The surface under study was a compact patch of helices and loops on the PglD N-terminal domain-containing protein from Alphaproteobacteria, covered by a 66-residue minibinder.

Target sequence: MTHQAGDTAERDVVLIGAGGHAHVVADMLAALGRPVRGFIAPTDSTVIEGIDWLGTDDVLAEILPGTADLAMGVGSAGDVSLRRRMFDGLHWAGHLLPALVHPAAAVSGGVSIAPGVQVMLGACVQAGVEIGCNAIINTGAIVDHDCRIGDHAHVAPGAVLCGDVTVGDGAHVGAGARVIQGISIGEDALVAAGAVVISDVAPGARVAGVPAKEMRG

The patch had an acidic end at Asp57 and Asp58, a small nonpolar stretch at Leu60 and Ala61, a helix carrying Arg85, Met86, Gly89 and Leu90, and a rim of Trp92, Ala93 and His95. Structures and outcomes alike were computed: every effect was a structure prediction model's estimate of the interface, with no laboratory test behind it.

First baseline, binder sequence: MNLEGLSEEEIIEKVREYLLENGFKDVDSLKFFILPSIVYLFKVENGKRTGLIYIINKKTNKFYEA

The two are predicted to dock like this:
Amino acid sequence: MTHQAGDTAERDVVLIGAGGHAHVVADMLAALGRPVRGFIAPTDSTVIEGIDWLGTDDVLAEILPGTADLAMGVGSAGDVSLRRRMFDGLHWAGHLLPALVHPAAAVSGGVSIAPGVQVMLGACVQAGVEIGCNAIINTGAIVDHDCRIGDHAHVAPGAVLCGDVTVGDGAHVGAGARVIQGISIGEDALVAAGAVVISDVAPGARVAGVPAKEMRG
Amino acid sequence: MNLEGLSEEEIIEKVREYLLENGFKDVDSLKFFILPSIVYLFKVENGKRTGLIYIINKKTNKFYEA
């Protein structure tokens, strides 16, 4: 009875990027026991210890779609546009970008997780949740029952979504924000760090404060 | 064909011209995904990629099908 949990993860991983988010993803890959071939970045600056620089993105021309797993190391700190563009293009080109769930995350068995999702260390995801592609459920975030998280959305560290919350595509729920039950957060909306959201947030709106209200320029 | 240092619009224009000169048809329907060193080209119909993926290395101008 010698069954190794890691045998099903034998495809090498190529990490895209070398910034702060890539560092977090590299740590998650190590915790998952995934073999990492190396990382791709514009320069050979080695910010990711123990992982080889493979070269610039020209290396992707040598990786046939479907033959390696790619891990998105480009984050989204309130502006998702680069991460979204990279994911959509690589995914449409046929590259595999599997979901990554940190072993120290607590994810209910009734959760639907799309490709490219990253569920970080300490995150808690309750039953009935659906998570769209390329979304980030960041460190210590809490996503309560029946939430729907849109494609490319970012639930930042320590944010709390109560039950039945909808987060639109590309929306950003800032670090430590609290969103009460039943709220809809529109696509591309931004909820500032620490905000307490008690009313729906319109698409593209930017809200802050306790209680959160629209920020005017 | 030299694609280095060009804007995305310039790259699209040059690649379409190259493809037409080399007998490719229907070049206007191709979607481009442009990275610093490579270009992916493919078709999307009904929300799905159809057909082959074409890859161009910007430095070498090597053209691949996948």

The first candidate carried F33E, L35P and P36T. In the baseline, the binder's Phe33 (strand 1) lay against target Arg85, Met86, Gly89 and Leu90; Leu35, in the following loop, touched Asp57 and Met86; Pro36 touched Asp57. Together the replacements were predicted to disfavor complex formation, and the baseline stood. The variant's pose was too uncertain to read contacts from. One plausible factor was that glutamate lacks the nonpolar aromatic surface Phe33 offered to Met86 and Leu90.

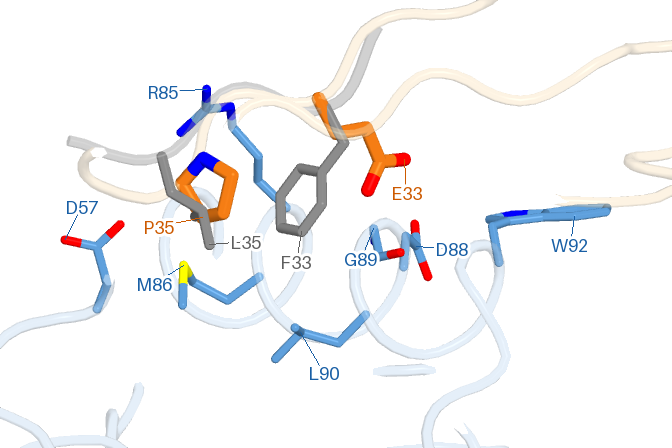
Close-up of F33E and L35P laid onto the earlier design's pose, old side chains gray, new ones orange, and target residues Asp57, Arg85, Met86, Asp88, Gly89, Leu90 and Trp92 blue. Each close-up shows one of several predicted models, with close polar atoms joined by dashes; the text follows the consensus of the predictions, so the two can differ.

Next came I34Y, Y40D and I55Y. Ile34 (strand 1) hydrogen-bonded to Arg85 through its backbone, Tyr40 (strand 2) packed on Ala93 and hydrogen-bonded to His95, and Ile55 (strand 3) sat against Ala61. Flagging this set — predicted looser than the baseline, which was kept. No new contacts could be assigned with confidence. Aspartate has no aromatic ring to replace Tyr40's packing, which may have contributed.

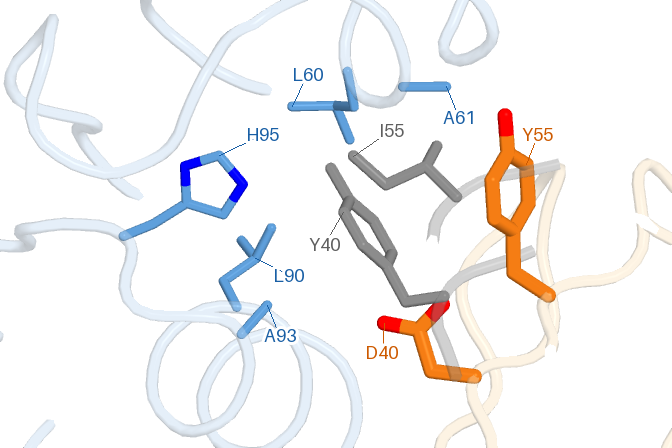
Close-up of Y40D and I55Y with target residues Leu60, Ala61, Leu90, Ala93 and His95.

L35R, S37L and I53L were then built into the same baseline. Leu35 touched Asp57 and Met86; Ser37, in the same loop, hydrogen-bonded to Asp57 through both backbone and side chain and also packed on Asp58; Ile53 (strand 3) packed on Pro65 and Ala93. Toward the target, this candidate was the weaker binder by prediction, and it was set aside. Its modelled pose was unreliable. Leucine cannot supply the side-chain hydrogen bond of Ser37, a likely part of the loss.

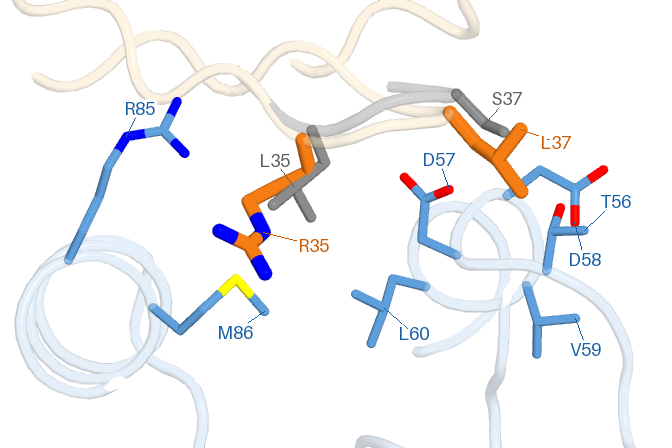
Close-up of S37L and L35R laid onto the earlier design's pose, with target residues Thr56, Asp57, Asp58, Val59, Leu60, Arg85 and Met86.

The following candidate combined P36F, I38L and K48N. Pro36 packed on Asp57, Ile38 (strand 2) on Leu60, and Lys48, in a loop, only grazed Trp92. Entry — P36F, I38L, K48N, binder against the target: a predicted regression, so the baseline did not move. With no dependable view of the new contacts, the cause stayed open; the bulk of phenylalanine beside Asp57 was one possible problem.

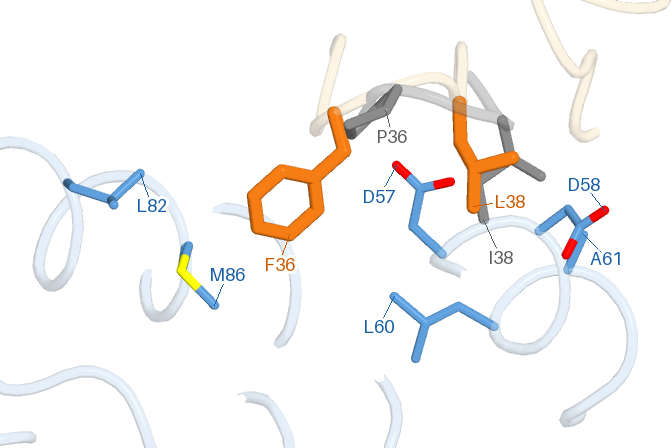
Close-up of I38L and P36F with target residues Asp57, Asp58, Leu60, Ala61, Leu82 and Met86.

I34V and K48E were tried as a pair. Ile34 reached Arg85 through its backbone, and Lys48 made only marginal contact with Trp92. The pair was predicted to leave complex formation about unaffected, and the baseline was retained. Val34 kept the backbone hydrogen bond and Glu48 stayed marginal. Elsewhere, Phe33 exchanged Arg85, Met86 and Leu90 for Asp88 and Trp92, while Lys31 gained Trp92. The backbone bond probably survived because it does not depend on the side chain's identity.

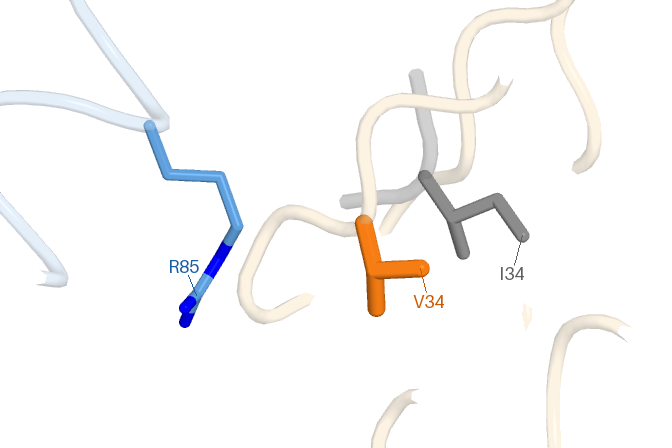
Close-up of I34V with target residue Arg85.

L35R returned, now with Y40L. Leu35 touched Asp57 and Met86; Tyr40 packed on Ala93 and hydrogen-bonded to His95. Flagging L35R with Y40L — predicted looser than the baseline, which remained in place. The pose gave no trustworthy contacts. Leucine is nonpolar but has no hydroxyl, so losing the His95 hydrogen bond was a reasonable suspect, though the two replacements could not be separated.

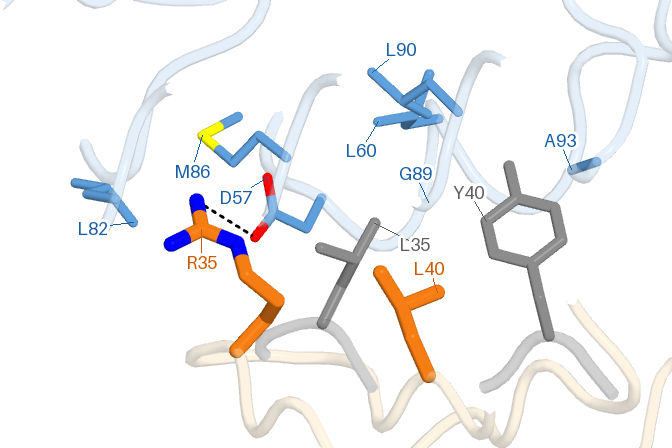
Close-up of L35R and Y40L with target residues Asp57, Leu60, Leu82, Met86, Gly89, Leu90 and Ala93.

I34V was also built with V44I and I53T. Ile34 held Arg85 by its backbone, Val44 (loop) packed on Trp92, and Ile53 packed on Pro65 and Ala93. Toward the target, this candidate was predicted to be the stronger binder, and it became the new baseline. The contacts of positions 34 and 44 persisted. Thr53 still packed on Ala93 and added a side-chain hydrogen bond to that residue's backbone, while Ala66 gained Pro65. Threonine's hydroxyl probably helped, but the three changes arrived together.

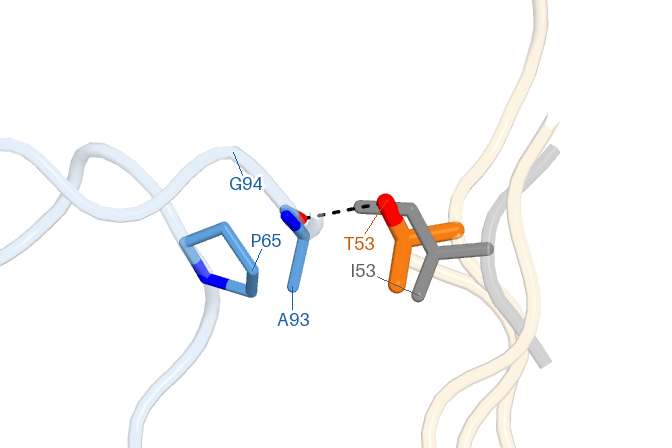
Close-up of I53T with target residues Pro65, Ala93 and Gly94.

On this baseline, F33L, G47A and N57A were introduced. Phe33 covered Arg85, Met86, Gly89 and Leu90; Gly47 (loop) lightly touched Trp92, and Asn57 (strand 3) lightly touched Asp58. Entry — F33L, G47A, N57A, binder against the target: a predicted regression, not carried forward. Contacts were unresolved. Leucine is nonpolar but smaller than phenylalanine and lacks its ring, which may have left that helix less well covered.

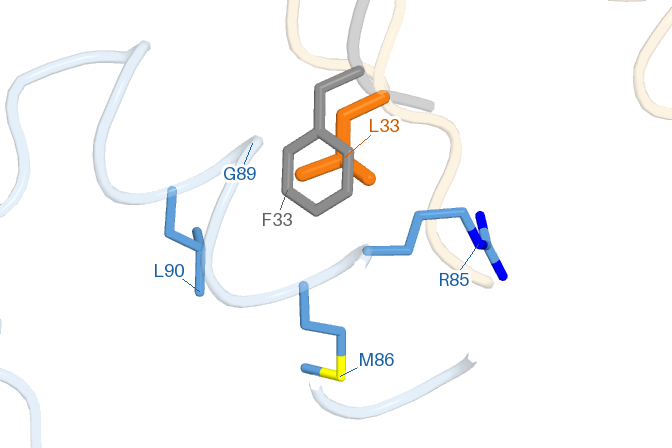
Close-up of F33L with target residues Arg85, Met86, Gly89 and Leu90.

I38L, K48R and I55Y followed. Ile38 packed on Asp58 and Leu60, Lys48 skirted Trp92, and Ile55 packed on Ala61. The trio was predicted to disfavor complex formation strongly, leaving the baseline unchanged. The model settled on no clear arrangement. Tyrosine is much larger than isoleucine and may have fitted poorly against small Ala61.

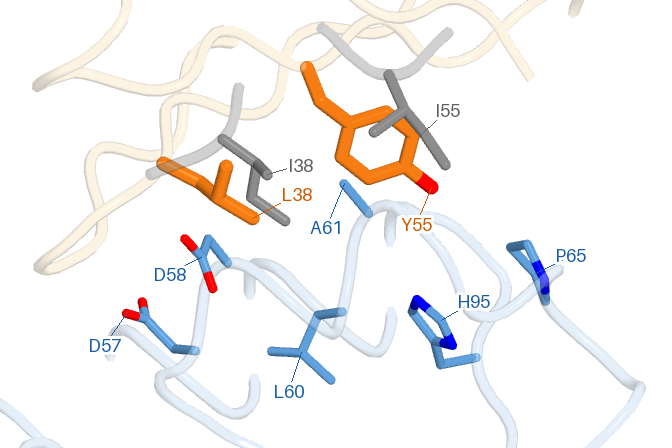
Close-up of I38L and I55Y with target residues Asp57, Asp58, Leu60, Ala61, Pro65 and His95.

The next set was Y40R, R49K and T53I. Tyr40 packed on Leu90 and Ala93 and hydrogen-bonded to His95; Arg49 (loop) packed on Trp92 and Ala93; Thr53 packed on Ala93 and hydrogen-bonded to its backbone. Flagging this trio — predicted far looser than the baseline, which stayed. New contacts could not be read. T53I removed the hydroxyl used at Ala93, a plausible contributor alongside the other two changes.

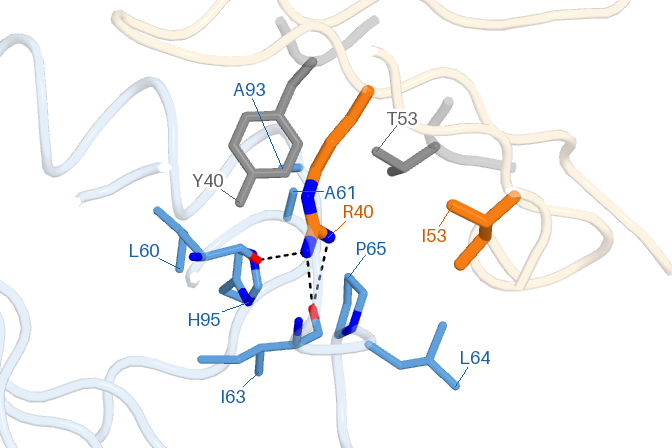
Close-up of Y40R and T53I with target residues Leu60, Ala61, Ile63, Leu64, Pro65, Ala93 and His95.

K48E came back, paired with E65Q. Lys48 made slight contact with Trp92, and Glu65 (strand 4) had no steady contact with the target. Toward the target, this candidate was predicted to be the stronger binder, and it was adopted as the baseline. Glu48 still made only slight contact, Gln65 made none, and Tyr40 lost its packing on Leu90. These contacts did not account for the gain.

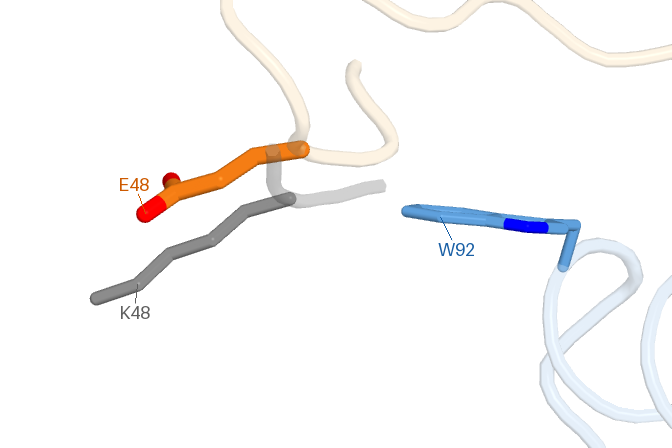
Close-up of K48E with target residue Trp92.

P36R, I38F and E48W were placed on the updated baseline. Pro36 packed on Asp57; Ile38 packed on Asp58 and Leu60 and hydrogen-bonded to Asp57 through its backbone; Glu48 brushed Trp92. Entry — P36R, I38F, E48W, binder against the target: a large predicted regression, and the set was dropped. The interface could not be placed reliably. Phenylalanine's extra bulk at position 38 was a possible cause, not an isolated one.

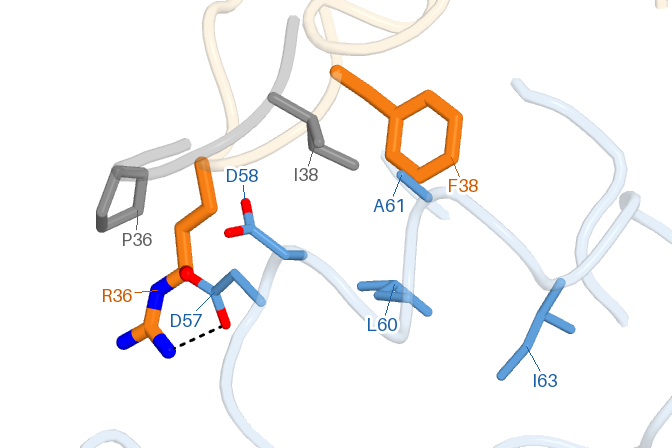
Close-up of I38F and P36R with target residues Asp57, Asp58, Leu60, Ala61 and Ile63.

Y40Q and R49E formed the next pair. Tyr40 packed on Ala93 and hydrogen-bonded to His95; Arg49 packed on Trp92 and hydrogen-bonded to its backbone. The pair was predicted to disfavor complex formation by a wide margin, and the baseline held. No firm contacts emerged. Glutamine is polar but not aromatic, so it could not reproduce tyrosine's ring packing; R49E also reversed a charge.

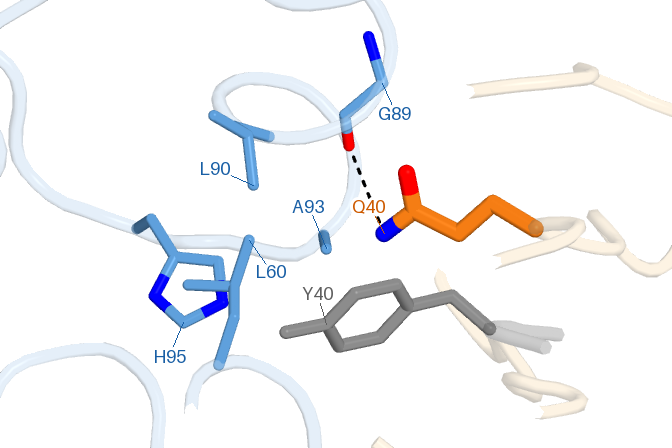
Close-up of Y40Q with target residues Leu60, Gly89, Leu90, Ala93 and His95.

I38F reappeared with F42L and A66V. Ile38 packed on Asp58 and Leu60, with its backbone bonded to Asp57; Phe42 (strand 2) packed on Trp92 and Ala93; Ala66 (strand 4) packed on Pro65. Flagging this set — predicted far looser than the baseline, which was kept. Here the contacts were readable. Phe38 packed on Asp57, Leu60 and Ala61 but lost the backbone bond, Leu42 kept only Trp92, and Val66 lost Pro65 for a faint touch on Ala61. Phe33 moved off Arg85, Met86 and Leu90 toward Asp88 and Trp92, and Glu8 packed on Arg85. The larger Phe38 may have disturbed the fit, but the shares of the three replacements were unknown.

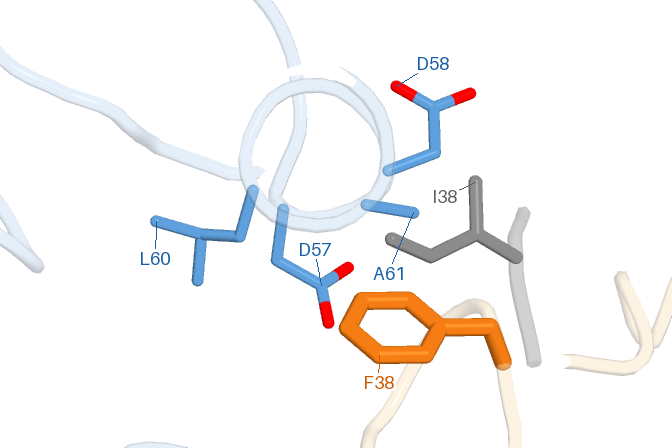
Close-up of I38F with target residues Asp57, Asp58, Leu60 and Ala61.

F33E was tested again, with G47F and R49A. Phe33 covered Arg85, Met86, Gly89 and Leu90, Gly47 grazed Trp92, and Arg49 packed on Trp92 and hydrogen-bonded to its backbone. Toward the target, this candidate was predicted to be much the weaker binder, and the baseline did not change. Its pose was unsettled. Alanine can neither make Arg49's side-chain hydrogen bond nor match its reach, a likely cost beside that of F33E.

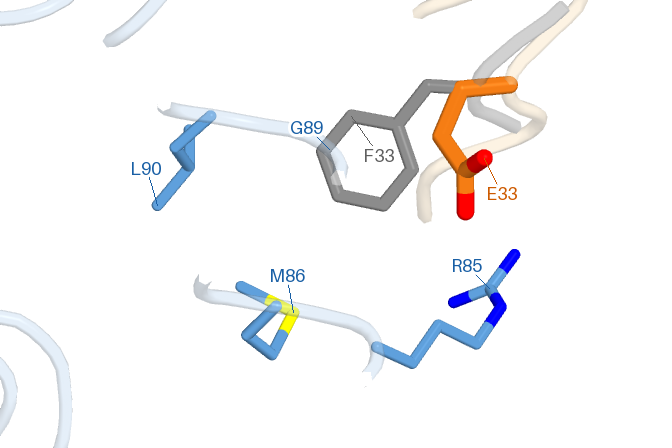
Close-up of F33E laid onto the earlier design's pose, with target residues Arg85, Met86, Gly89 and Leu90.

I11V, T50V and N57E were next. Ile11 (helix 1) and Thr50 (loop) had no steady target contact, and Asn57 only brushed Asp58. Entry — I11V, T50V, N57E, binder against the target: a predicted improvement, carried forward as the baseline. Val11 and Val50 remained clear of the target, and Glu57 lightly touched Ala61. Ile38 gained packing on Ala61, and Tyr40 gained a side-chain hydrogen bond to Leu60's backbone. Those gains may have helped, but no single replacement could be credited.

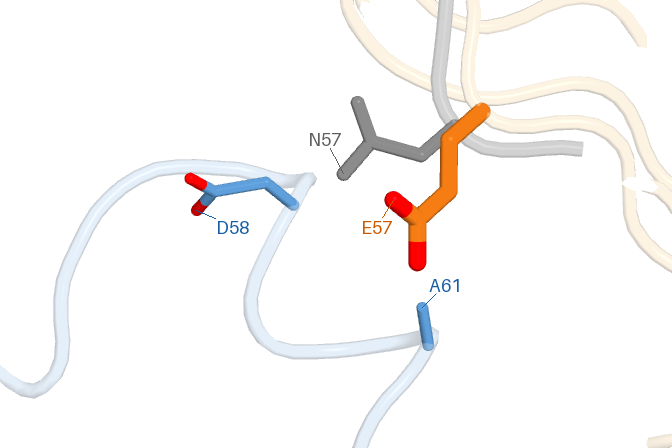
Close-up of N57E with target residues Asp58 and Ala61.

N2K, Y54I and I55V were then combined. Asn2, near the start of the chain, and Tyr54 (strand 3) had no steady target contact; Ile55 packed on Ala61. The set was predicted to disfavor complex formation strongly, so the baseline was retained. No contacts could be trusted. Valine is slightly smaller than isoleucine and may have filled the space at Ala61 less well, though that alone hardly explained so large a drop.

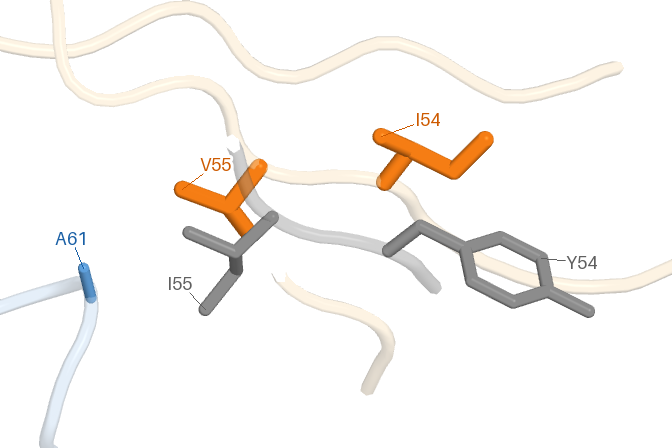
Close-up of I55V and Y54I with target residue Ala61.

L41A, L52N and F63L all lay away from the target: Leu41 in strand 2, Leu52 in a loop and Phe63 in strand 4, none with a steady contact. Flagging these three — predicted tighter than the baseline, which they replaced. The new residues also stayed out of contact. Ser37 packed on Asp57, and Tyr40 packed on Leu90 and His95 but lost its bond to Leu60's backbone; Ile38 lost Ala61. This mixed exchange did not clearly explain the gain.

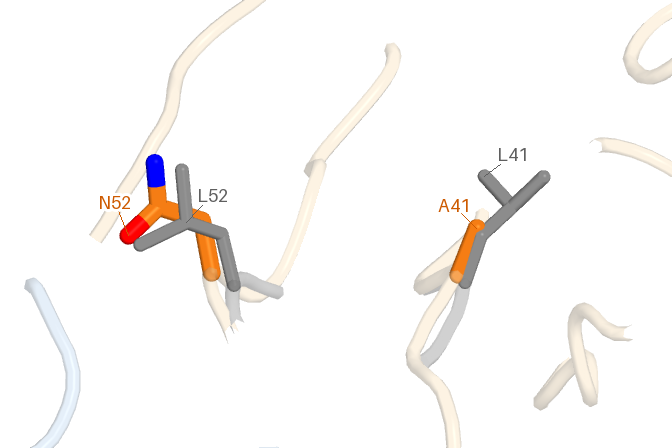
Close-up of L41A and L52N, with no target residue close enough to be drawn.

That last candidate was the overall best, predicted to bind far more strongly than the first baseline.

Final binder sequence: MNLEGLSEEEVIEKVREYLLENGFKDVDSLKFFVLPSIVYAFKIENGERVGNTYIIEKKTNKLYQA

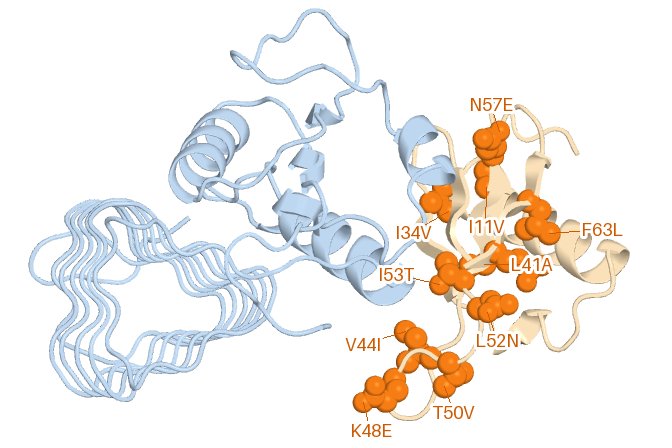
The whole final complex, target pale blue and binder pale orange, with side chains that differ from the start shown as orange spheres.

Taken together, the predictions favored a binder that met each part of this patch with a different chemistry. Over the Arg85–Leu90 helix they favored phenylalanine at position 33; glutamate and leucine appeared there only in losing sets. At the Ala93–His95 rim they favored tyrosine at 40, which joined a ring to a hydroxyl; aspartate, leucine, arginine and glutamine each offered at most part of that. Arginine at 49 suited Trp92, and even lysine, with the same charge, fell in a losing set.

Near Asp57, the predictions favored keeping Leu35, Pro36 and Ser37. Isoleucine was favored at 38 and 55, beside Leu60 and Ala61, over the larger, smaller or differently shaped side chains tried. Threonine at 53 looked useful for its hydrogen bond to Ala93. Position 34 tolerated valine, consistent with a contact made through the backbone. Glutamate was acceptable at 48 and 57, although its own benefit was never isolated. Nearly all these lessons came from combined replacements, so they remain cautious: keep the aromatic, polar and close-fitting contacts in place, avoid swapping them for charge or bulk, and look for further predicted gains at positions outside the core contacts.